The target is a DUF7768 domain-containing protein from Streptomyces, possibly one domain of a longer chain. Its sequence: MIEAKPASPLLVYVACPSRMASRADEFQNVVVEGGHAPLNPFLAFPYPLFEGGPPGRERTLEWCCRLIDICDEVWLFGISAGTLFEVQHLLSRGRRKDLRDFTDVYDDEVETRRFELEQLIAQA

The binder is a nanobody, numbered sequentially along its chain rather than by an antibody scheme. Its starting sequence: QVQLVESGGGSVQAGGSLRLSCAASGSISGFMKMGWYRQAPGKQRELVAAILSSGYISYADFVKGRFTISRDNAKNTVYLQMNSLKPEDTAVYYCKAIRINEDNPHLLDHYWGQGTQVTVSS

The predicted pose of the binder on its target:
């Protein structure tokens, strides 16, 4: 047995743009490998039934923000209008310390999108 | 700190090939991402190719199957095999690596090499 004490497992919201949804399983595995439980919004709210269905985008984002409120941390894997809305929600709760920004690793479009995220964080 | 040293650049005629190497001064198995960027005179630095610790690989659209990124953890080295080179591929090519900061796991450390010149003549 390794003598290091295990960290308390966290519930982690997987913040992922819809353009990267095909990789959401990859991102939830990143959370699992960190010893935590992922909350994957694409499994909780399948696109055809929610964002692309009768509830629509706005209602679905409201539910995603409610999920963020119960998660211990938000791990950000890409930058989009949707994930920026989720980050803004987290920041509006004074929870900047609960944001882990992985966009430099996983978002192939980060160079063209980073400015928007940086501006949002700077206003907090 | 980790140092990254690129090699394998040089001059070739259009249609030729080059293989870039990026040797790290320490183990690369701990890096989340390693990759190649390039910067041509008067242009912004742009991603060419990246490989994640998971084995996930991405390429910029302009690569169009001409380049292949790979790594050798035993040699602590990442490679970029560049085939079918065009004059517009002329640039300084930089190696980049990213890992989690040892003191604050919410931060990422970014390491850059000093670059290697690639010149493709028509």

The site on the target includes E26, K97, D104, V105 and Y106 in helices, E73 and L99 to D101 in strands, and R23, F102 and D108 in loops. All structures and effects here are computed, and real binding may differ. Each variant mutates the parent, the best binder so far, and is compared with it.

In the starting binder, M32 in CDR1 rests on target F102, V105 and Y106, and L52 in CDR2 on target Y106. H106 in CDR3 lies against target R100 and hydrogen-bonds to E73 and the K97 backbone. After M32→V, L52→W and H106→S, is binding more or less avid?

Result: Far less avid, the prediction suggests, and no reliable complex emerges. Two side chains shrink while another swells, so no single mutation can be blamed.

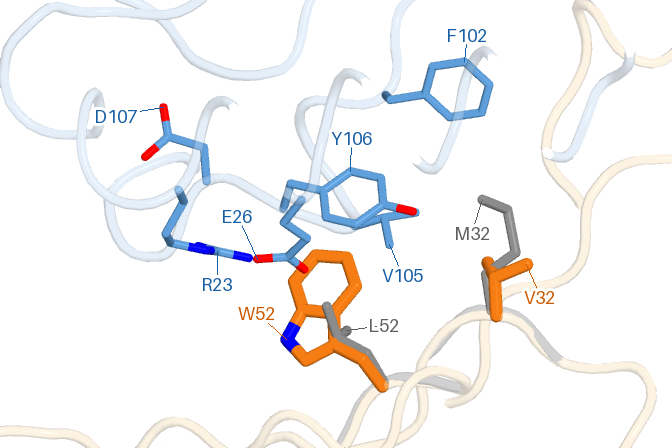
L52→W and M32→V overlaid on the parent's pose near target F102, V105 and Y106, with old side chains gray, new ones orange and target residues blue. Only one of the repeated predictions is pictured each time, with dashes for its possible hydrogen bonds; the description keeps to bonds found in a majority of the models.

Binder S58 in CDR2 hydrogen-bonds to target D108. If S58→Y were the only difference, would binding remain the same?

Result: No, it is predicted to increase, and this variant becomes the parent. The tyrosine packs against D108, as binder Y56 now does, and binder Y37 gains a hydrogen bond to target E111. The broad ring probably covers more surface than serine can.

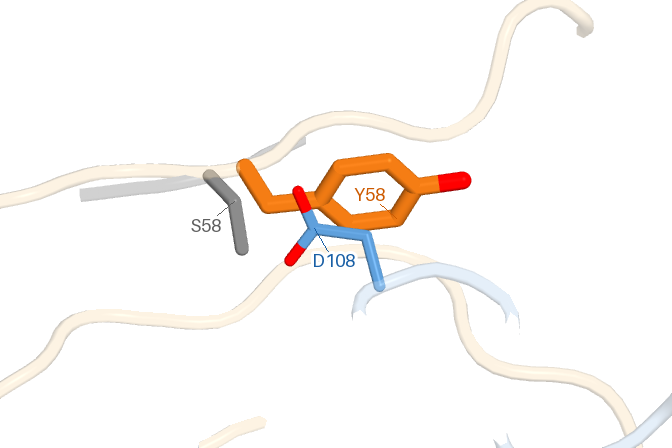
S58→Y beside target D108.

Binder Y56 in CDR2 lies against target R23 and D108, hydrogen-bonding to the latter, which Y58 also touches. H110 in CDR3 packs against and hydrogen-bonds to target D104. What would you expect from Y56→N, Y58→I and H110→W?

Result: Expect much weaker binding, with no dependable pose. Removing both rings around D108 may be costly, as may crowding D104 with tryptophan.

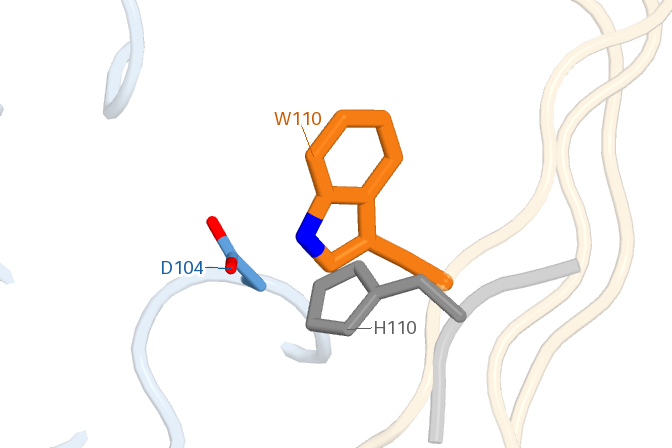
H110→W beside target D104.

Binder H106 hydrogen-bonds to target E73 and rests on R100. Does H106→L raise, lower or preserve binding?

Result: It lowers predicted binding sharply. Leucine still meets R100 but cannot bond to E73. Binder K33 gains a hydrogen bond to the target V105 backbone, while binder S54 loses one to target E26 and Y56 stops packing on D108. A polar ring seems to suit this charged patch better than an aliphatic chain.

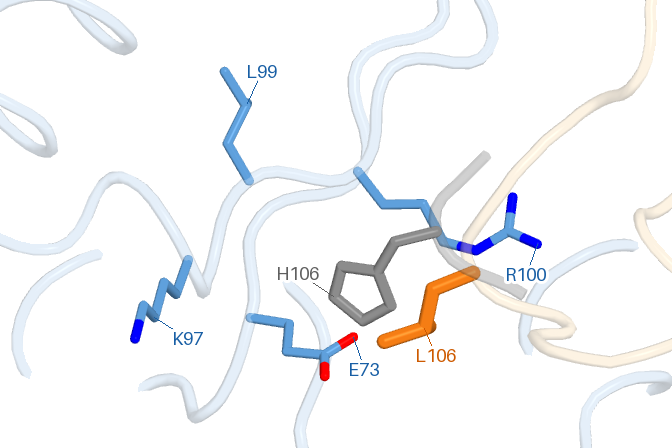
H106→L among target E73, K97, L99 and R100.

Binder M32 nestles against target F102, V105 and Y106. After M32→R, does the binder hold more or less avidly?

Result: Far less avidly, by prediction, and its placement becomes uncertain. Burying a charge among these largely nonpolar side chains probably costs too much.

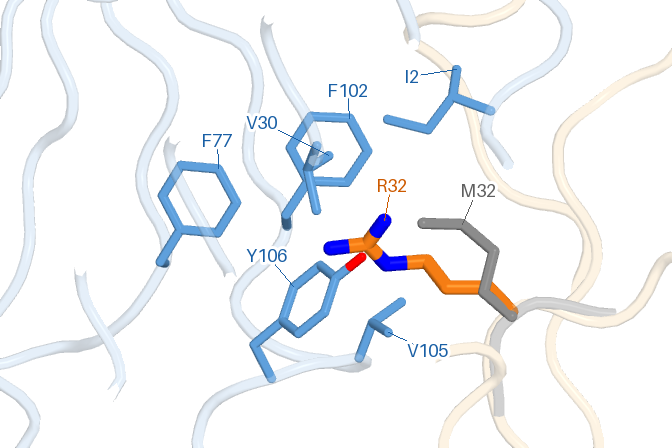
M32→R overlaid on the parent's pose near target F102, V105 and Y106.

Binder K33 in CDR1 hydrogen-bonds to the backbone of target D104 and leans on V105. With K33→L alone, would binding stay the same?

Result: No, it is expected to fall steeply, and no convincing pose is found. Leucine is greasy enough for V105, but likely misses lysine's long reach and charged, hydrogen-bonding tip.

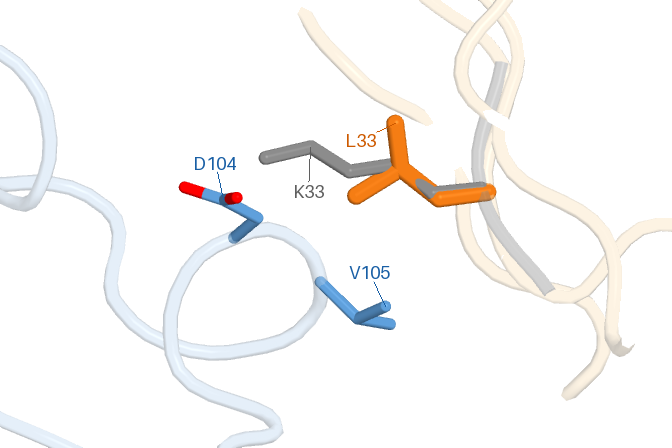
K33→L overlaid on the parent's pose beside target D104 and V105.

Binder Y56 touches target R23 and D108, Y58 touches D108, and I100 in CDR3 touches target I2. What should follow from Y56→E, Y58→R and I100→L?

Result: Expect far weaker binding. Binder R58 forms a salt bridge with D108 but sits near the positive R23, binder E56 approaches the negative target E26, and L100 only grazes target R100 and F102. The hydrogen bonds to target E26 and E111 vanish, as does binder M32's contact with target Y106, though binder L47 reaches D108. Repulsion plausibly outweighs the salt bridge on this surface of mixed charge.

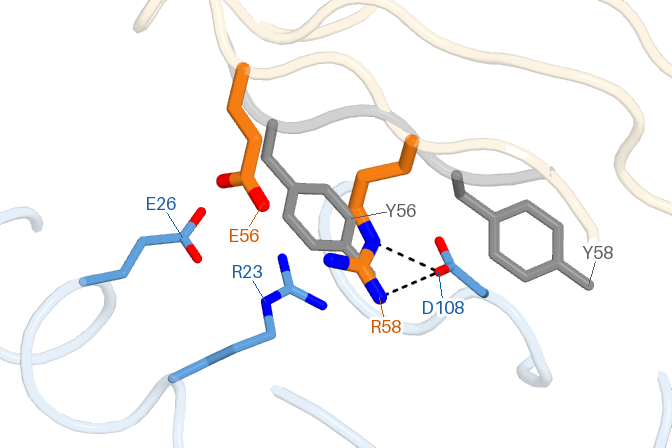
Y56→E and Y58→R near target R23, E26 and D108.

Binder L52 packs against target Y106. Does L52→V strengthen, weaken or preserve binding?

Result: It strengthens predicted binding, and the variant becomes the parent. Valine keeps the Y106 contact, and binder S54 now also packs against target E26. The smaller side chain may let CDR2 settle closer.

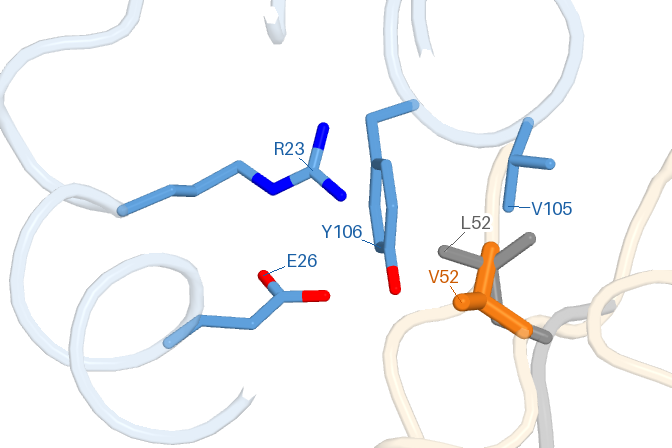
L52→V near target R23, E26, V105 and Y106.

Binder Y56 and Y58 both meet target D108, with Y56 also on R23, while I98 in CDR3 rests on target D104 and V105. After Y56→Q, Y58→F and I98→A, is binding more or less avid?

Result: Much less avid, the computation indicates, with no trustworthy pose. The variant gives up a ring, a hydroxyl at 58 and nonpolar bulk at 98, and their effects cannot be separated.

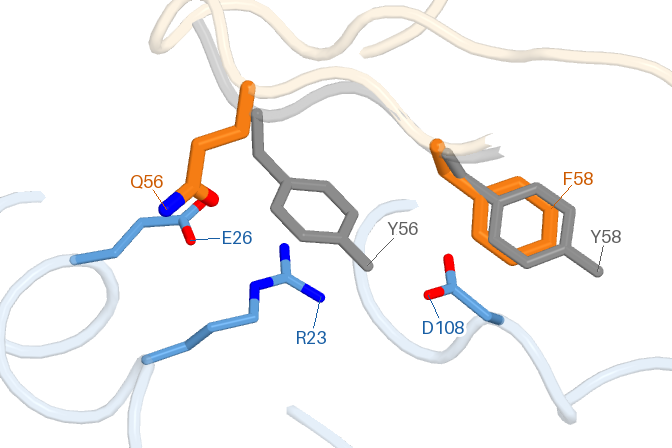
Y56→Q and Y58→F overlaid on the parent's pose near target R23, E26 and D108.

Binder S54 in CDR2 hydrogen-bonds to target E26, and Y56 spans R23 and D108. In this parent, H106 only packs against target R100. Would binding be unchanged by S54→Y, Y56→W and H106→F?

Result: No, a large drop is predicted, and the binder finds no clear seat. The larger rings in CDR2 may not fit, and phenylalanine brings no polar group to a charged patch.

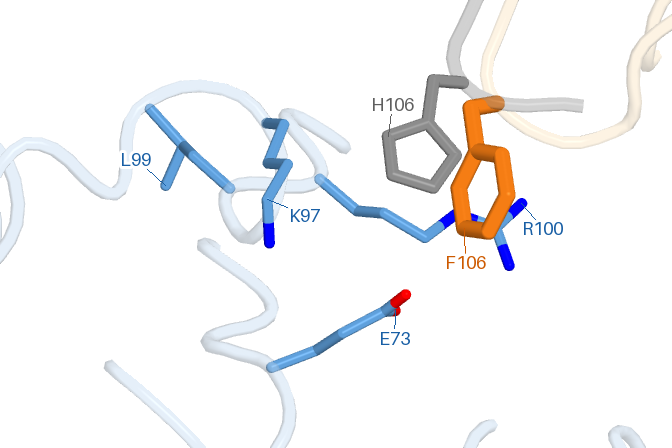
H106→F overlaid on the parent's pose near target E73, K97, L99 and R100.

Binder K33 still reaches the target D104 backbone and touches V105. What would you expect from K33→T?

Result: Expect much weaker binding, without a credible complex. Threonine can donate a hydrogen bond, but is probably too short to deliver it, and lacks a charge to complement the acidic surface.

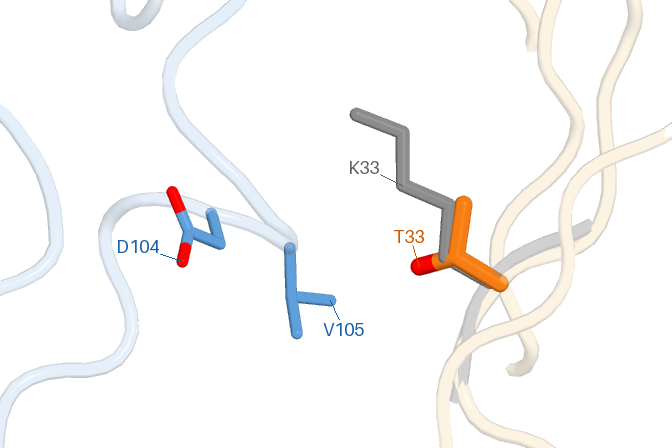
K33→T overlaid on the parent's pose beside target D104 and V105.

Binder M32 contacts target F102, V105 and Y106, V52 shares target Y106, and S54 bonds to target E26. Do M32→A, V52→Q and S54→R raise, lower or preserve binding?

Result: They lower predicted binding greatly, leaving the pose in doubt. Arginine might pair with E26, but any benefit could be swamped by its bulk or by lost nonpolar packing at 32 and 52.

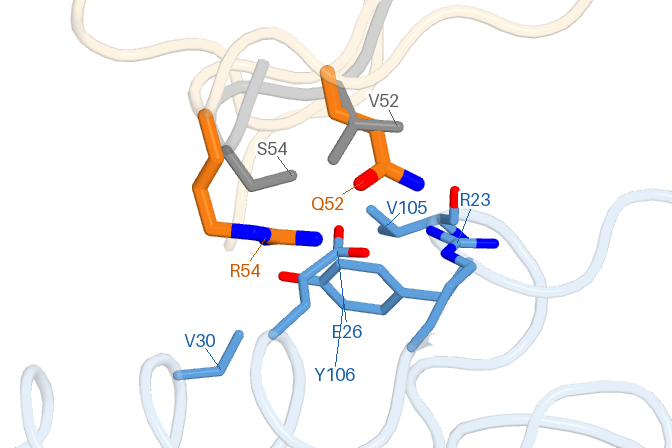
V52→Q and S54→R overlaid on the parent's pose near target R23, E26, V105 and Y106.

Binder Y56 packs against target R23 and D108 and hydrogen-bonds to D108. After Y56→D, does the binder hold more or less avidly?

Result: Far less avidly, as modelled, with no settled pose. Although aspartate could attract R23, it removes the ring and hydrogen-bond donor, and is likely repelled by target E26 and D108.

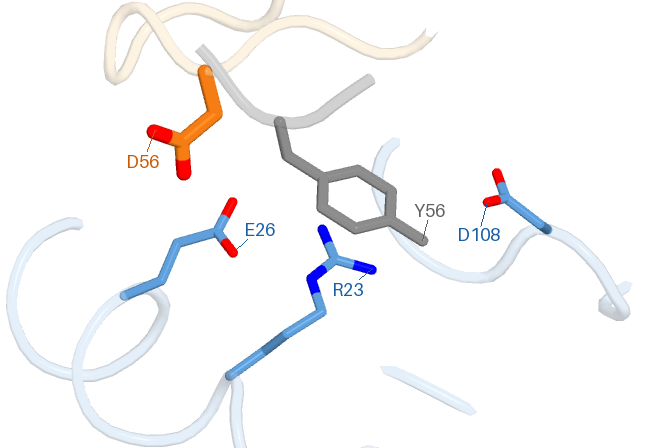
Y56→D near target R23, E26 and D108.

Binder K33 meets target D104 and V105, Y56 meets R23 and D108, and L108 in CDR3 just brushes target D101, D104 and V105. With K33→I, Y56→D and L108→R, would binding hold steady?

Result: No, it is predicted to decrease greatly, again without a reliable pose. Y56→D does comparable harm alone, so this says little about the other two mutations.

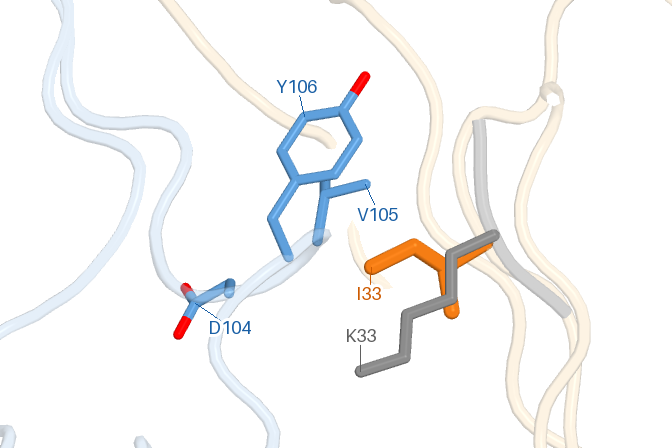
K33→I overlaid on the parent's pose near target D104, V105 and Y106.

Binder K33 bonds to the target D104 backbone, H106 rests on target R100, and L108 makes only glancing contact near D104. What would you expect from K33→R, H106→Y and L108→H?

Result: Expect stronger binding, and this variant becomes the parent. Binder R33 packs on target V105, hydrogen-bonds to its backbone and forms a salt bridge with D108. Binder Y106 lies against target R100 and E73, hydrogen-bonding to E73. Binder H108 packs on target F102 and D104, hydrogen-bonding to D104.

Elsewhere, binder L47 gains packing on target D108 while Y56 loses it, M32 leaves target Y106, and the bond to target E111 disappears. All three new side chains pair with a carboxylate, which plausibly explains the gain, though none can be credited alone.

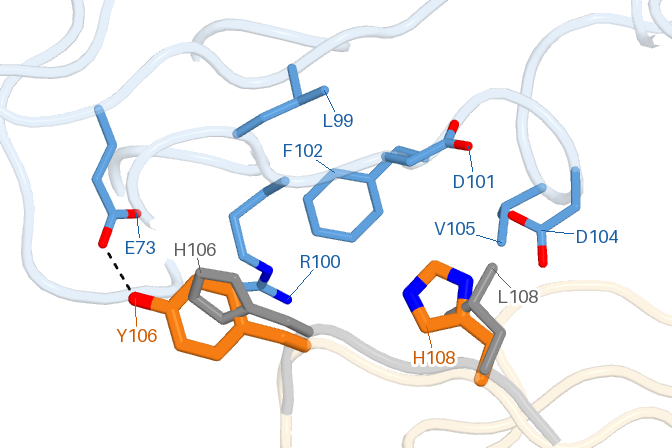
H106→Y and L108→H near target E73, R100, F102 and D104.

Binder V52 touches target Y106, Y56 rests on R23 and hydrogen-bonds to D108, and Y58 packs against D108. Do V52→A, Y56→F and Y58→A raise, lower or preserve binding?

Result: They lower predicted binding steeply, and no firm pose remains. Phenylalanine cannot bond to D108, and the two alanines probably leave gaps.

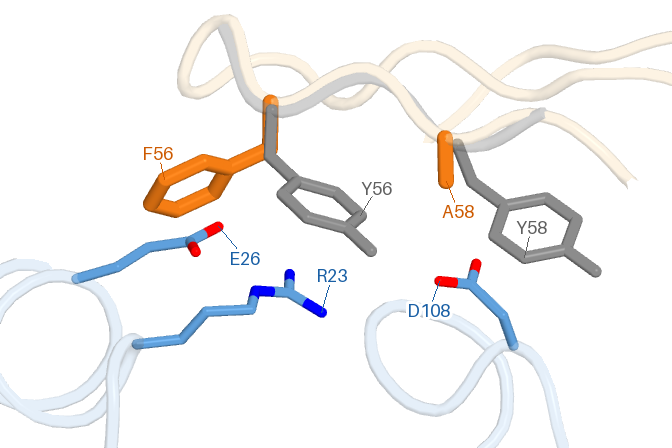
Y56→F and Y58→A overlaid on the parent's pose near target R23, E26 and D108.

The best design carries K33→R, L52→V, S58→Y, H106→Y and L108→H. It has a confidently modelled interface and is predicted to bind far better than the starting nanobody. Its sequence: QVQLVESGGGSVQAGGSLRLSCAASGSISGFMRMGWYRQAPGKQRELVAAIVSSGYIYYADFVKGRFTISRDNAKNTVYLQMNSLKPEDTAVYYCKAIRINEDNPYLHDHYWGQGTQVTVSS

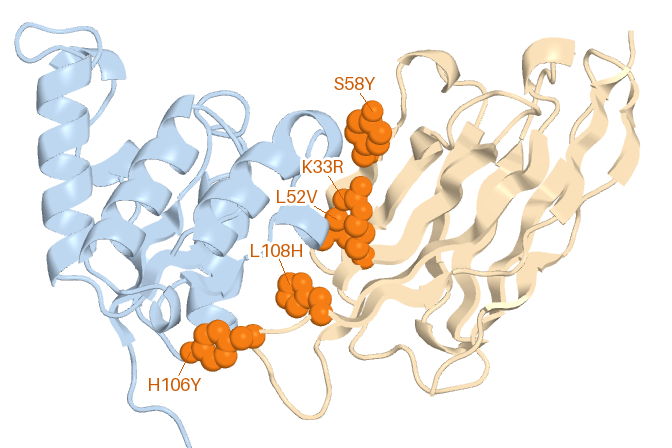
The final complex, with the target pale blue, the binder pale orange and side chains that differ from the start as orange spheres.

For this target, the predictions favor hydrogen-bond donors facing its acidic residues, around a small nonpolar center. Binder position 33 needs a long, positive side chain to reach the backbone at target D104 or V105 and, as arginine, D108. Tyrosines at binder 56 and 58 suit target R23 and D108. In CDR3, a polar ring at 106 suits target E73 and R100, and histidines at 108 and 110 bond to target D104, though neither is tested alone. Methionine at binder 32, valine at 52 and isoleucine at 98 supply packing along target D104 to Y106, while serine at 54 fits against E26.

The predictions argue against a charge at binder 32, a shorter uncharged residue at 33, an acid at 56 and leucine at 106. Bulky residues at 52 or 54 and arginine at 58 also look risky, but that evidence comes only from combined mutations.